The target is a phage tail assembly protein from Bacillota.

Target sequence: MPQSNEYLIQFKKPYTFEGNEHTEVDLSNLENLTTGDLIRADGQFGESGQFAVMNEMTTGYACILAAKATGKPVEFFQQLPAVEGVKVKRVVMGFFNA

Starting antibody Fv, heavy chain (HC) and light chain (LC): VH: QVQLVQSGAEVKKPGASVKVSCKAFGYTFTWRYIHWVRQAPGQGLEWVGWIHPRNGNTNYAQKFQGRVTMTRDTSISTAYMELSRLRSDDTAVYYCARYHVLYGALRIWGQGTMVTVSS VL: DIQMTQSPSSVSASVGDRVTIACRASESILDSLNWYQQRPGKAPQLLIYAADRLESGVPSRFSGSGSGTDFTLTINSLQPEDFATYYCQQEHLGRITFGGGTKLEIK

Co-folded model of the target and the binder:
């Protein structure tokens, strides 16, 4: 029952990414992101060819922030099964508002 | 030691307003949504809305739009729900609950506040 | 808004029985379905989250299953403390809907 349970996604099934099996991902470092990290995420989102009035409401932007918080490639999050990706989006939206 | 403690029972007349408080202990108040849920006597659970304490943003169930106002005071880690233009069918126990963002669940609940609206 | 239909509205059972409670969503909610137990005079308590994950401290006789639109809560070998009201709950885009509840009564 550690505090990190609210940011720890335990996958329903093992997730294979780049030949390695993953059973979880910890998003707790989202709370340590800086304004500079958000500015860089905005730039990366724009470079992907995506555009939205509210970036934080998109799944694409959520994946970028999760990648920055975890040090994982953005593709790690983009290739998650939908049941897991929705949890990533919920966490990111929680940091901005809802 | 995480807990939500609510204000005491209220008796109100139709047309009045009520403001229920929910004080948070044991965690960082500004990082977690507070939801409000009510339960009329003998009835099921009904979602009223939420507030995000960091920025004060709210989202209300359509049934309560125009009558409910949720606020907070971050200096005392307290959320508030105010319901106006009370009528007898607003008689219910009002709960605050802390939202678990990963699963959309309400893990920590206040003890509830009984609001009785009678003429 | 997503509608949650819970059935039955009540059930009578004896200690030791197996009980199954159903919850149906009006559209797919993936695994975003939670179950609560509410004992008389008490606040609800989270029992199961993400359709099939037991909350810490919940006995293993409780189990959840389902995905998409159809979900079940099963209680194996009922104990006296299990006689309570049970609610399913979903969340979509920050908005919450509860099922109507199932009252589990001692026969």
């Amino acid at each position: 029952m550690p505090q990190s349970n609210e940011y720890l996604i335990q996958f329903k099934k093992p997730y294979t990414f780049e030949g390695n099996e993953h059973t979880e991902v910890d998003l707790s470092n989202l709370e340590n992101l800086t304004t500079g990290d958000l500015i860089r995420a905005d730039g990366q989102f724009g470079e992907s060819g995506q555009f939205a009035v509210m970036n934080e409401m998109t799944t694409g932007y959520a994946c970028i922030l999760a990648a920055k918080a975890t040090g994982k490639p953005v593709e790690f999050f983009q290739q998650l099964p939908a049941v897991e990706g929705v949890k990533v989006k919920r966490v990111v939206m929680g940091f901005f508002n809802a | 030691q995480v807990q939500l403690v609510q204000s005491g029972a209220e008796v109100k007349k139709p047309g009045a307003s009520v403001k229920v408080s929910c004080k948070a202990f044991g965690y960082t108040f500004t990082w977690r949504y507070i939801h409000w849920v009510r339960q009329a006597p003998g009835q099921g659970l009904e979602w009223v809305g939420w507030i995000h304490p960091r920025n004060g943003n709210t989202n209300y169930a359509q049934k309560f739009q125009g009558r409910v106002t949720m606020t907070r005071d971050t200096s005392i880690s307290t959320a508030y729900m105010e319901l106006s233009r009370l009528r007898s069918d607003d008689t219910a126990v009002y709960y605050c609950a802390r939202y678990h963002v990963l699963y959309g669940a309400l893990r920590i609940w206040g003890q509830g506040t009984m609001v009785t609206v009678s003429s | 808004d997503i509608q949650m239909t819970q059935s039955p509205s009540s059930v009578s059972a004896s200690v030791g029985d197996r009980v199954t409670i159903a919850c149906r969503a009006s559209e797919s909610i993936l695994d975003s379905l939670n179950w609560y137990q509410q004992r008389p005079g008490k606040a609800p308590q989270l029992l199961i989250y993400a359709a099939d994950r037991l909350e810490s401290g919940v006995p293993s006789r409780f189990s959840g299953s389902g995905s998409g639109t159809d979900f079940t809560l099963t209680i194996n070998s009922l104990q006296p403390e299990d006689f309570a009201t049970y609610y399913c709950q979903q969340e979509h885009l920050g908005r919450i809907t509860f099922g109507g509840g199932t009252k589990l009564e001692i026969k």

All structures and outcomes here are computed rather than measured, with binding predicted from the score a model gives the interface.

The first variant, LC Ser32Thr (numbered sequentially along each chain), is inferior by the score to the starting design. The substitution adds a methyl group beside a hydroxyl in CDR-L1. Neither design can be placed reliably on the target, so contacts cannot explain the loss. The starting design remains the reference, the best design so far, on which each new variant is built.

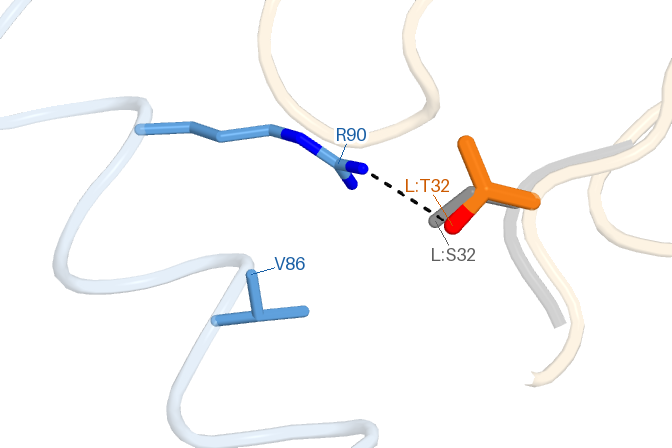
LC Ser32Thr is shown with the old side chain in gray, the new one in orange, and target Val86 and Arg90 in blue. These views use one predicted model apiece and draw its polar contacts as dashes; the description keeps to bonds found in a majority of the models.

HC Leu102Phe is expected to hurt. It replaces an aliphatic side chain in CDR-H3 with a larger aromatic one. The added bulk may be unwelcome, although the binding orientation is too uncertain to show a clash. Leucine stays.

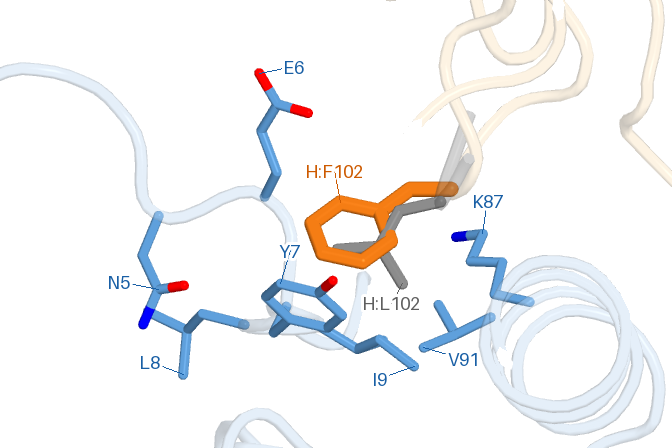
HC Leu102Phe is shown with target residues including Glu6, Tyr7, Ile9, Lys87 and Val91.

With HC Tyr103Asp, the design is inferior to the reference. This CDR-H3 position gives up a broad aromatic surface and takes on a negative charge. Either change could matter, and without a dependable model of the complex they cannot be told apart.

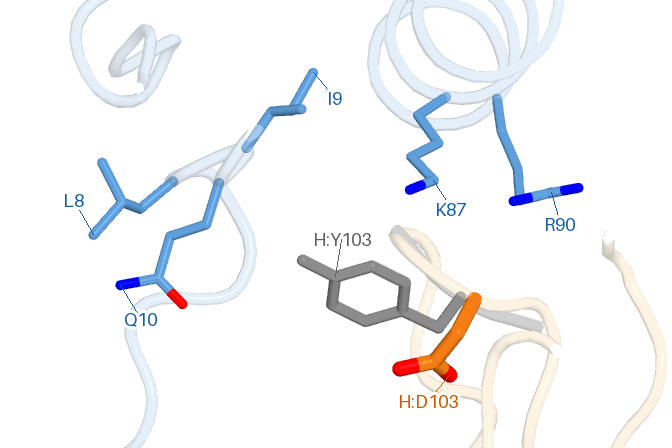
HC Tyr103Asp appears with target Ile9, Gln10, Lys87 and Arg90.

HC His100Arg, also in CDR-H3, is inferior by the score. A compact ring gives way to a long, positively charged side chain. The placement of the antibody remains unresolved, leaving the cause open, and histidine is retained.

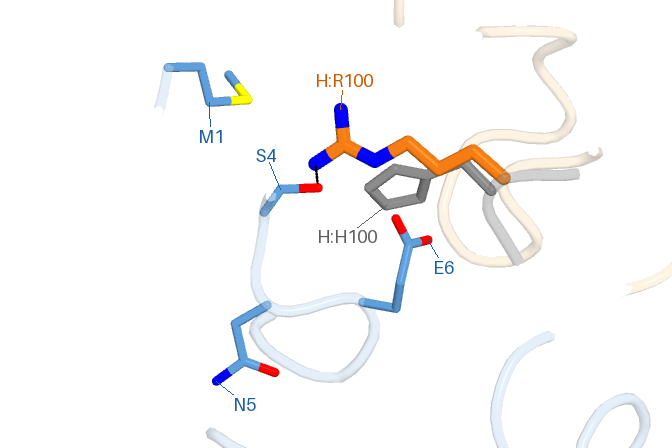
HC His100Arg is drawn with target Met1, Ser4, Asn5 and Glu6.

The pair HC His52Gln + HC Tyr103Ser is expected to hurt. Both substitutions exchange a ring for a neutral polar group, one in CDR-H2 and one in CDR-H3. There are no trustworthy contacts to compare, and neither can be blamed individually.

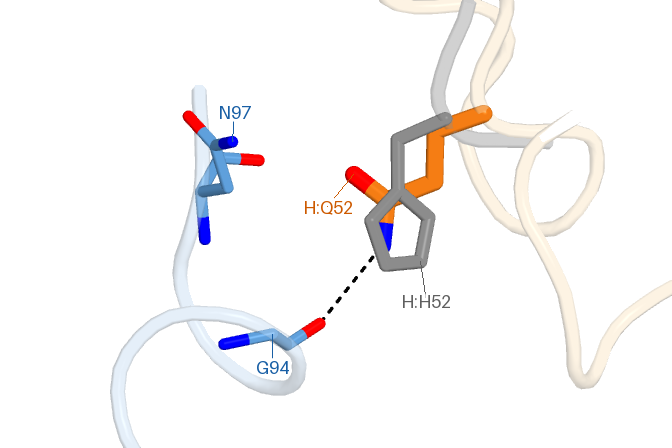
HC His52Gln is shown with target Gly94 and Asn97.

HC His52Ala leaves the score about level. Tolerance of a mere methyl group suggests that the histidine ring contributes little in this background, where the antibody still has no settled position. The reference keeps histidine.

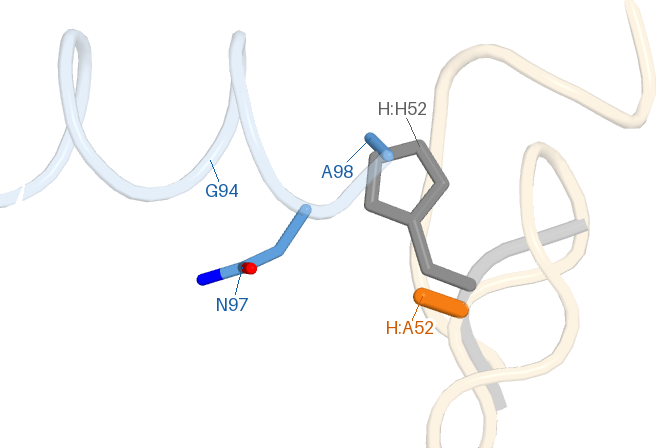
HC His52Ala appears with target Gly94, Asn97 and Ala98.

HC Trp31Arg is superior by the score and becomes the reference. The complex can now be modelled with some confidence, and the new CDR-H1 arginine forms a salt bridge with Glu31, in a helix of the target. A flexible, positive side chain suits an acidic neighbor, but the gain could come either from that pairing or from removing the bulky tryptophan.

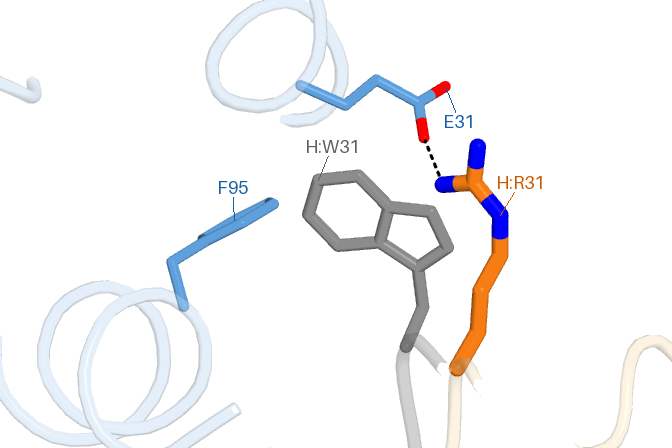
HC Trp31Arg is drawn with target Glu31 and Phe95.

Combining HC Arg98His + HC Gly104Glu gives a far inferior variant. In the reference CDR-H3, HC Arg98 forms a salt bridge with target Glu6, while HC Gly104 just grazes target Arg90. After the substitutions, the model no longer finds a reliable binding orientation. A glutamate might look like a good partner for the target arginine, but replacing glycine also demands space and restricts the backbone. This pair alone cannot show which substitution is responsible.

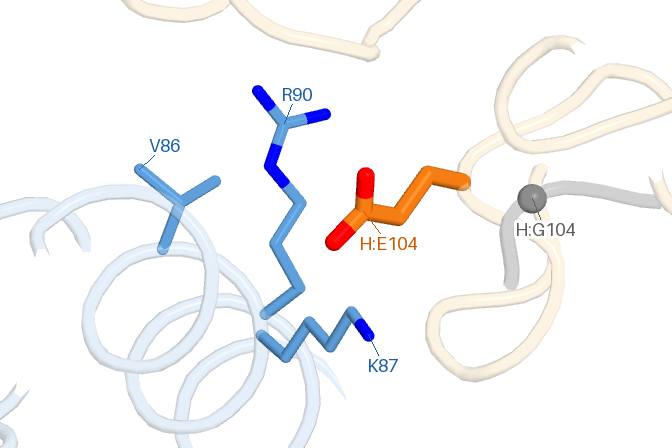
HC Gly104Glu is shown with target Val86, Lys87 and Arg90.

HC Asn55Trp is expected to hurt. The CDR-H2 asparagine hydrogen-bonds to the backbone of target Asn97 and Ala98 and rests against Ala98. With tryptophan, the complex becomes uncertain. A small amide probably fits the exposed backbone at the target's C-terminal end better than a large indole does.

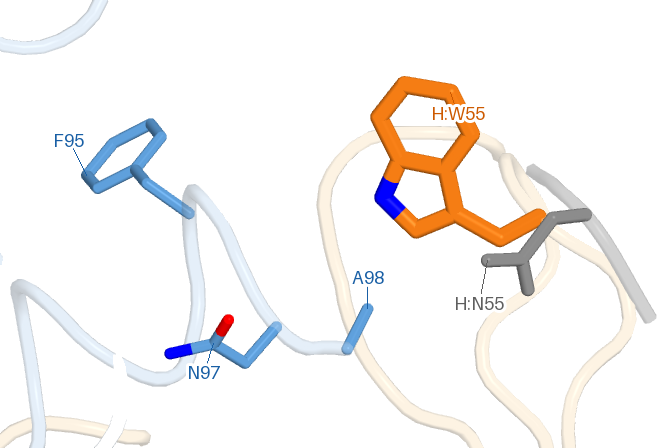
HC Asn55Trp appears with target Phe95, Asn97 and Ala98.

HC Tyr33Glu + HC Leu102Phe is inferior by a wide margin. In the reference, HC Tyr33 of CDR-H1 lies against target Gly94 and Asn97. HC Leu102 touches target Glu6, Ile9 and Lys87, and its backbone hydrogen-bonds to target Arg90. With both packing sites altered, no convincing arrangement remains. Phenylalanine was already unfavorable alone in the starting design, so the glutamate's share of the loss is unknown.

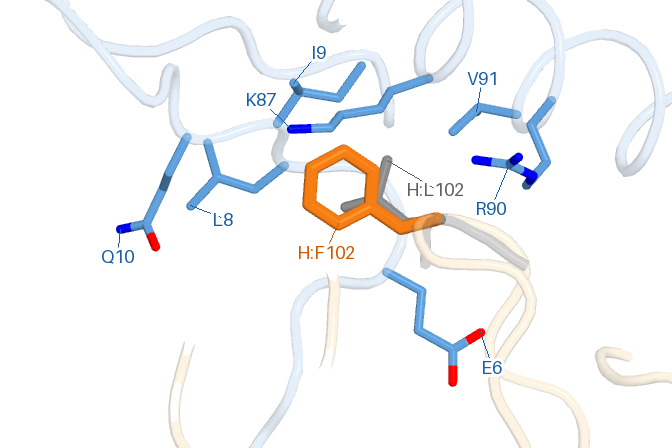
HC Leu102Phe is drawn with target residues including Glu6, Ile9, Lys87 and Arg90.

HC Tyr33His + HC Asn57Asp is expected to hurt greatly. The first substitution shrinks the ring that covers target Gly94 and Asn97. The second removes a CDR-H2 amide that hydrogen-bonds to the backbone of target Asn97, and aspartate's charged side chain cannot donate such a bond. The variant cannot be positioned with confidence, plausibly because the pair disturbs the hold on this end of the target.

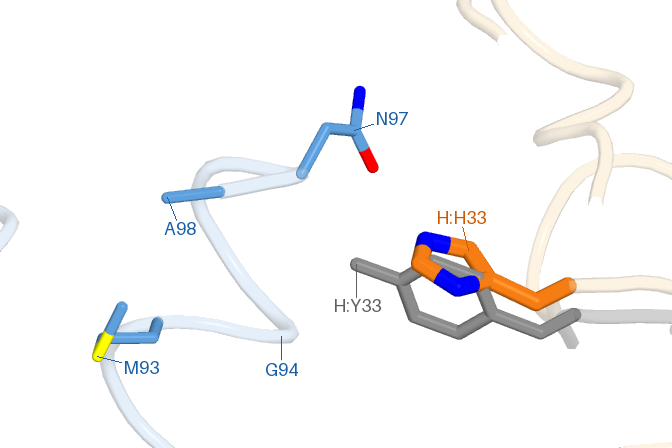
HC Tyr33His is shown with target Met93, Gly94, Asn97 and Ala98.

The charge reversal HC Arg98Glu scores about the same as the reference and is not kept. The salt bridge to target Glu6 disappears, and the glutamate finds no stable partner on the target. The antibody also shifts, costing HC Leu102 its contact with target Lys87 and its backbone hydrogen bond to target Arg90. These losses do not explain the level outcome. They do suggest that HC Arg98 is dispensable, which turns suspicion toward HC Gly104Glu in the earlier pair.

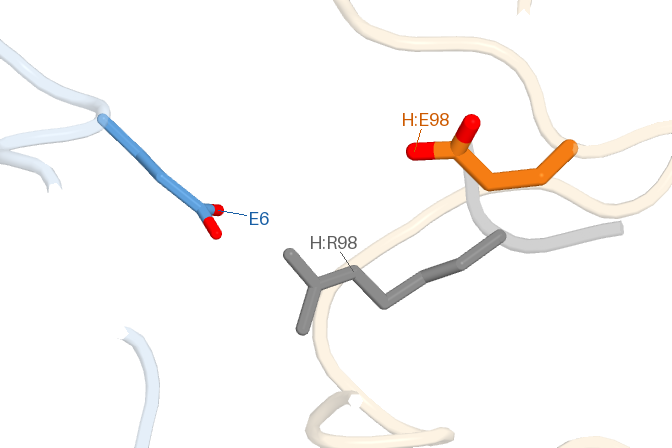
HC Arg98Glu appears with target Glu6.

HC Leu102Val is far superior by the score and is carried forward. Valine keeps the contacts with target Ile9 and Lys87 and the backbone hydrogen bond to target Arg90, while trading target Glu6 for Tyr7 and Val91. Nearby, HC Val101 also reaches target Tyr7. LC Asp31 now meets target Lys12, and LC Arg53 moves from that lysine to target Gln10.

The shorter, beta-branched side chain appears to seat the loop against a more hydrophobic patch between the target's strand and helix. That reading also fits the poor showing of the larger phenylalanine.

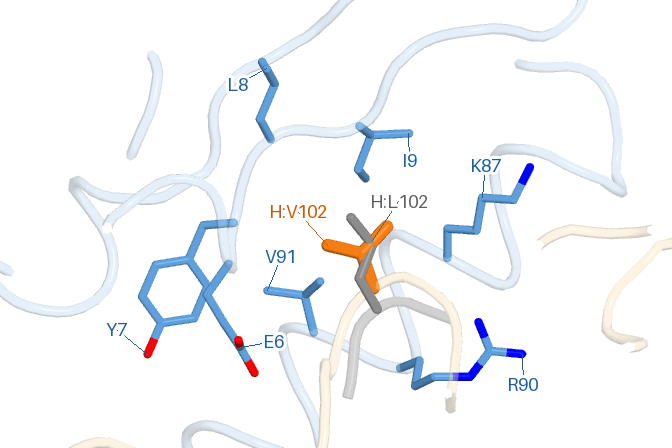
HC Leu102Val is drawn with target Glu6, Tyr7, Ile9, Lys87, Arg90 and Val91.

HC Gly104Pro is expected to hurt substantially. Proline presses against target Arg90, which glycine only brushes, but HC Val101 loses its own contact with that arginine and LC Leu30 parts from target Ala82. One closer contact thus comes at the expense of others. Both variants that replace this glycine fare very poorly, suggesting that the loop needs its small size or backbone freedom.

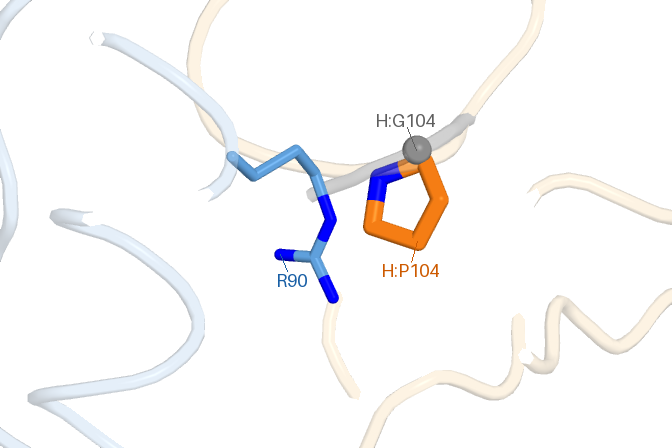
HC Gly104Pro is shown with target Arg90.

HC Arg31Ser makes little difference to the score. Serine gives up the salt bridge with target Glu31 and makes only glancing contact with target Tyr7. The bridge therefore seems to add little in this background, and the earlier gain at this position may owe more to the removal of tryptophan. Arginine stays in the reference.

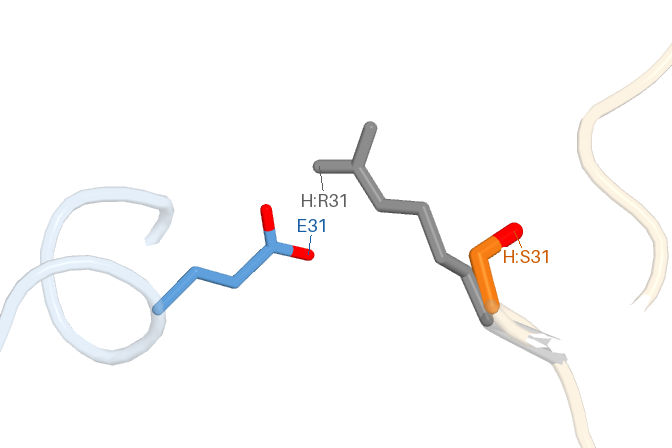
HC Arg31Ser appears with target Glu31.

Together, HC Arg32Lys + HC Arg107Phe are expected to help, and both enter the reference. In CDR-H1, lysine preserves arginine's packing and salt bridge with target Glu6. In CDR-H3, phenylalanine keeps the contact with target Met1 and adds target Gln3. Elsewhere, LC Leu46 gains a contact with target Met1, and LC Leu93 with target Met93. An aromatic ring is a plausible partner for methionine's nonpolar side chain, though this variant does not separate the two substitutions.

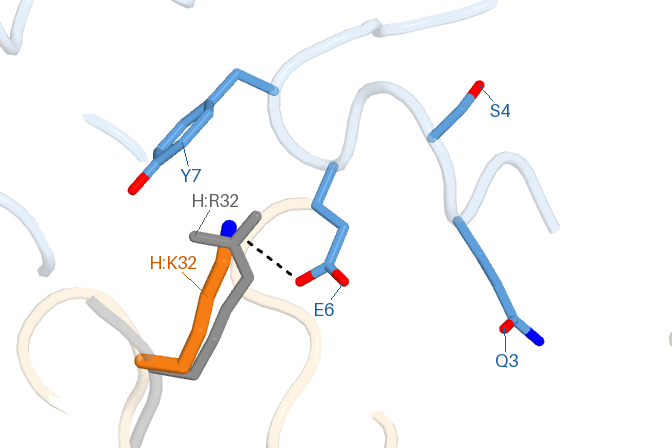
HC Arg32Lys is drawn with target Gln3, Ser4, Glu6 and Tyr7.

The reversion HC Lys32Arg is essentially neutral, so lysine is retained. Arginine makes the same packing contact and salt bridge with target Glu6, and HC Tyr33 picks up a hydrogen bond to the backbone of target Ala98 without evident benefit. Since either basic residue serves here, HC Arg107Phe probably accounts for the preceding gain.

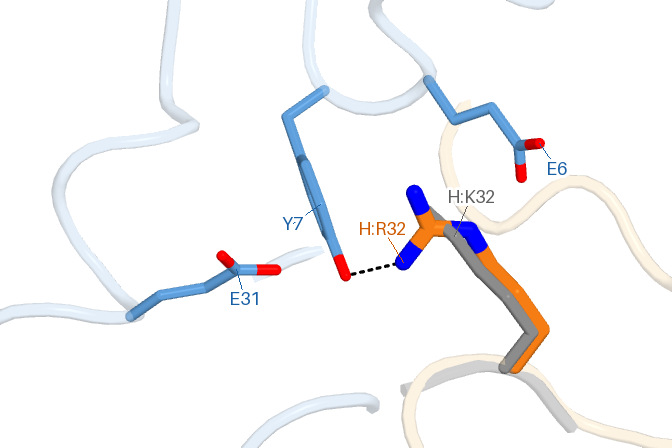
HC Lys32Arg is shown with target Glu6, Tyr7 and Glu31.

The best design of the series carries HC Trp31Arg + HC Arg32Lys + HC Leu102Val + HC Arg107Phe, with the light chain unchanged. It is far superior to the starting design by the score, and its interface is predicted with moderate confidence.

Final sequence: VH: QVQLVQSGAEVKKPGASVKVSCKAFGYTFTRKYIHWVRQAPGQGLEWVGWIHPRNGNTNYAQKFQGRVTMTRDTSISTAYMELSRLRSDDTAVYYCARYHVVYGALFIWGQGTMVTVSS VL: DIQMTQSPSSVSASVGDRVTIACRASESILDSLNWYQQRPGKAPQLLIYAADRLESGVPSRFSGSGSGTDFTLTINSLQPEDFATYYCQQEHLGRITFGGGTKLEIK

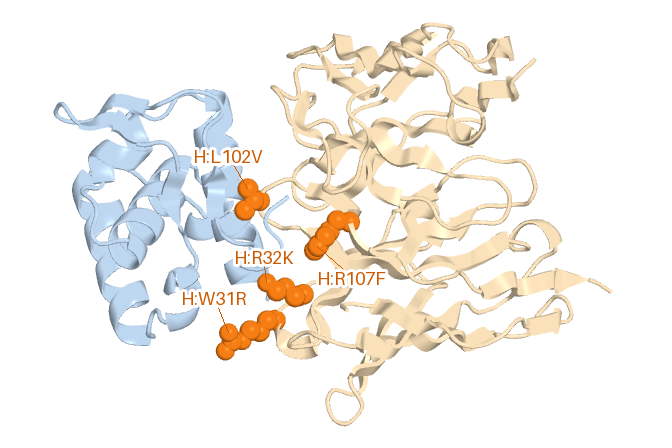
The whole final complex is shown with the target in pale blue, the binder in pale orange, and side chains that differ from the start as orange spheres.

Against this target, the predictions favor a compact, hydrophobic center in CDR-H3. Valine is preferred to leucine or phenylalanine at HC 102, where it meets target Tyr7, Ile9, Lys87 and Val91, with HC Val101 alongside. HC His100, HC Tyr103 and especially HC Gly104 are best retained. Phenylalanine at HC 107 appears to suit the target's N-terminal Met1 and Gln3.

Around this center, the favored designs keep HC Tyr33 against target Gly94 and Asn97, and the small amides of HC Asn55 and HC Asn57 on the target's C-terminal backbone, although only HC 55 among these is tested alone. Either lysine or arginine at HC 32 pairs with target Glu6. LC Ser32, which hydrogen-bonds to target Arg90 in the final model, is preferred to threonine. That model also places acidic residues opposite the target's basic ones, in pairings that no variant tests: LC Asp31 with Lys12 and Lys87, LC Asp52 with Lys12, and LC Glu91 with Arg90.

The predictions disfavor tryptophan at HC 31 or HC 55, arginine at HC 100, extra bulk at HC 102, aspartate at HC 103 and proline at HC 104. By contrast, the salt bridges from HC 31 and HC 98 can each be lost at little cost, so predicted binding seems to depend more on side chains that fit than on either of those charge pairs.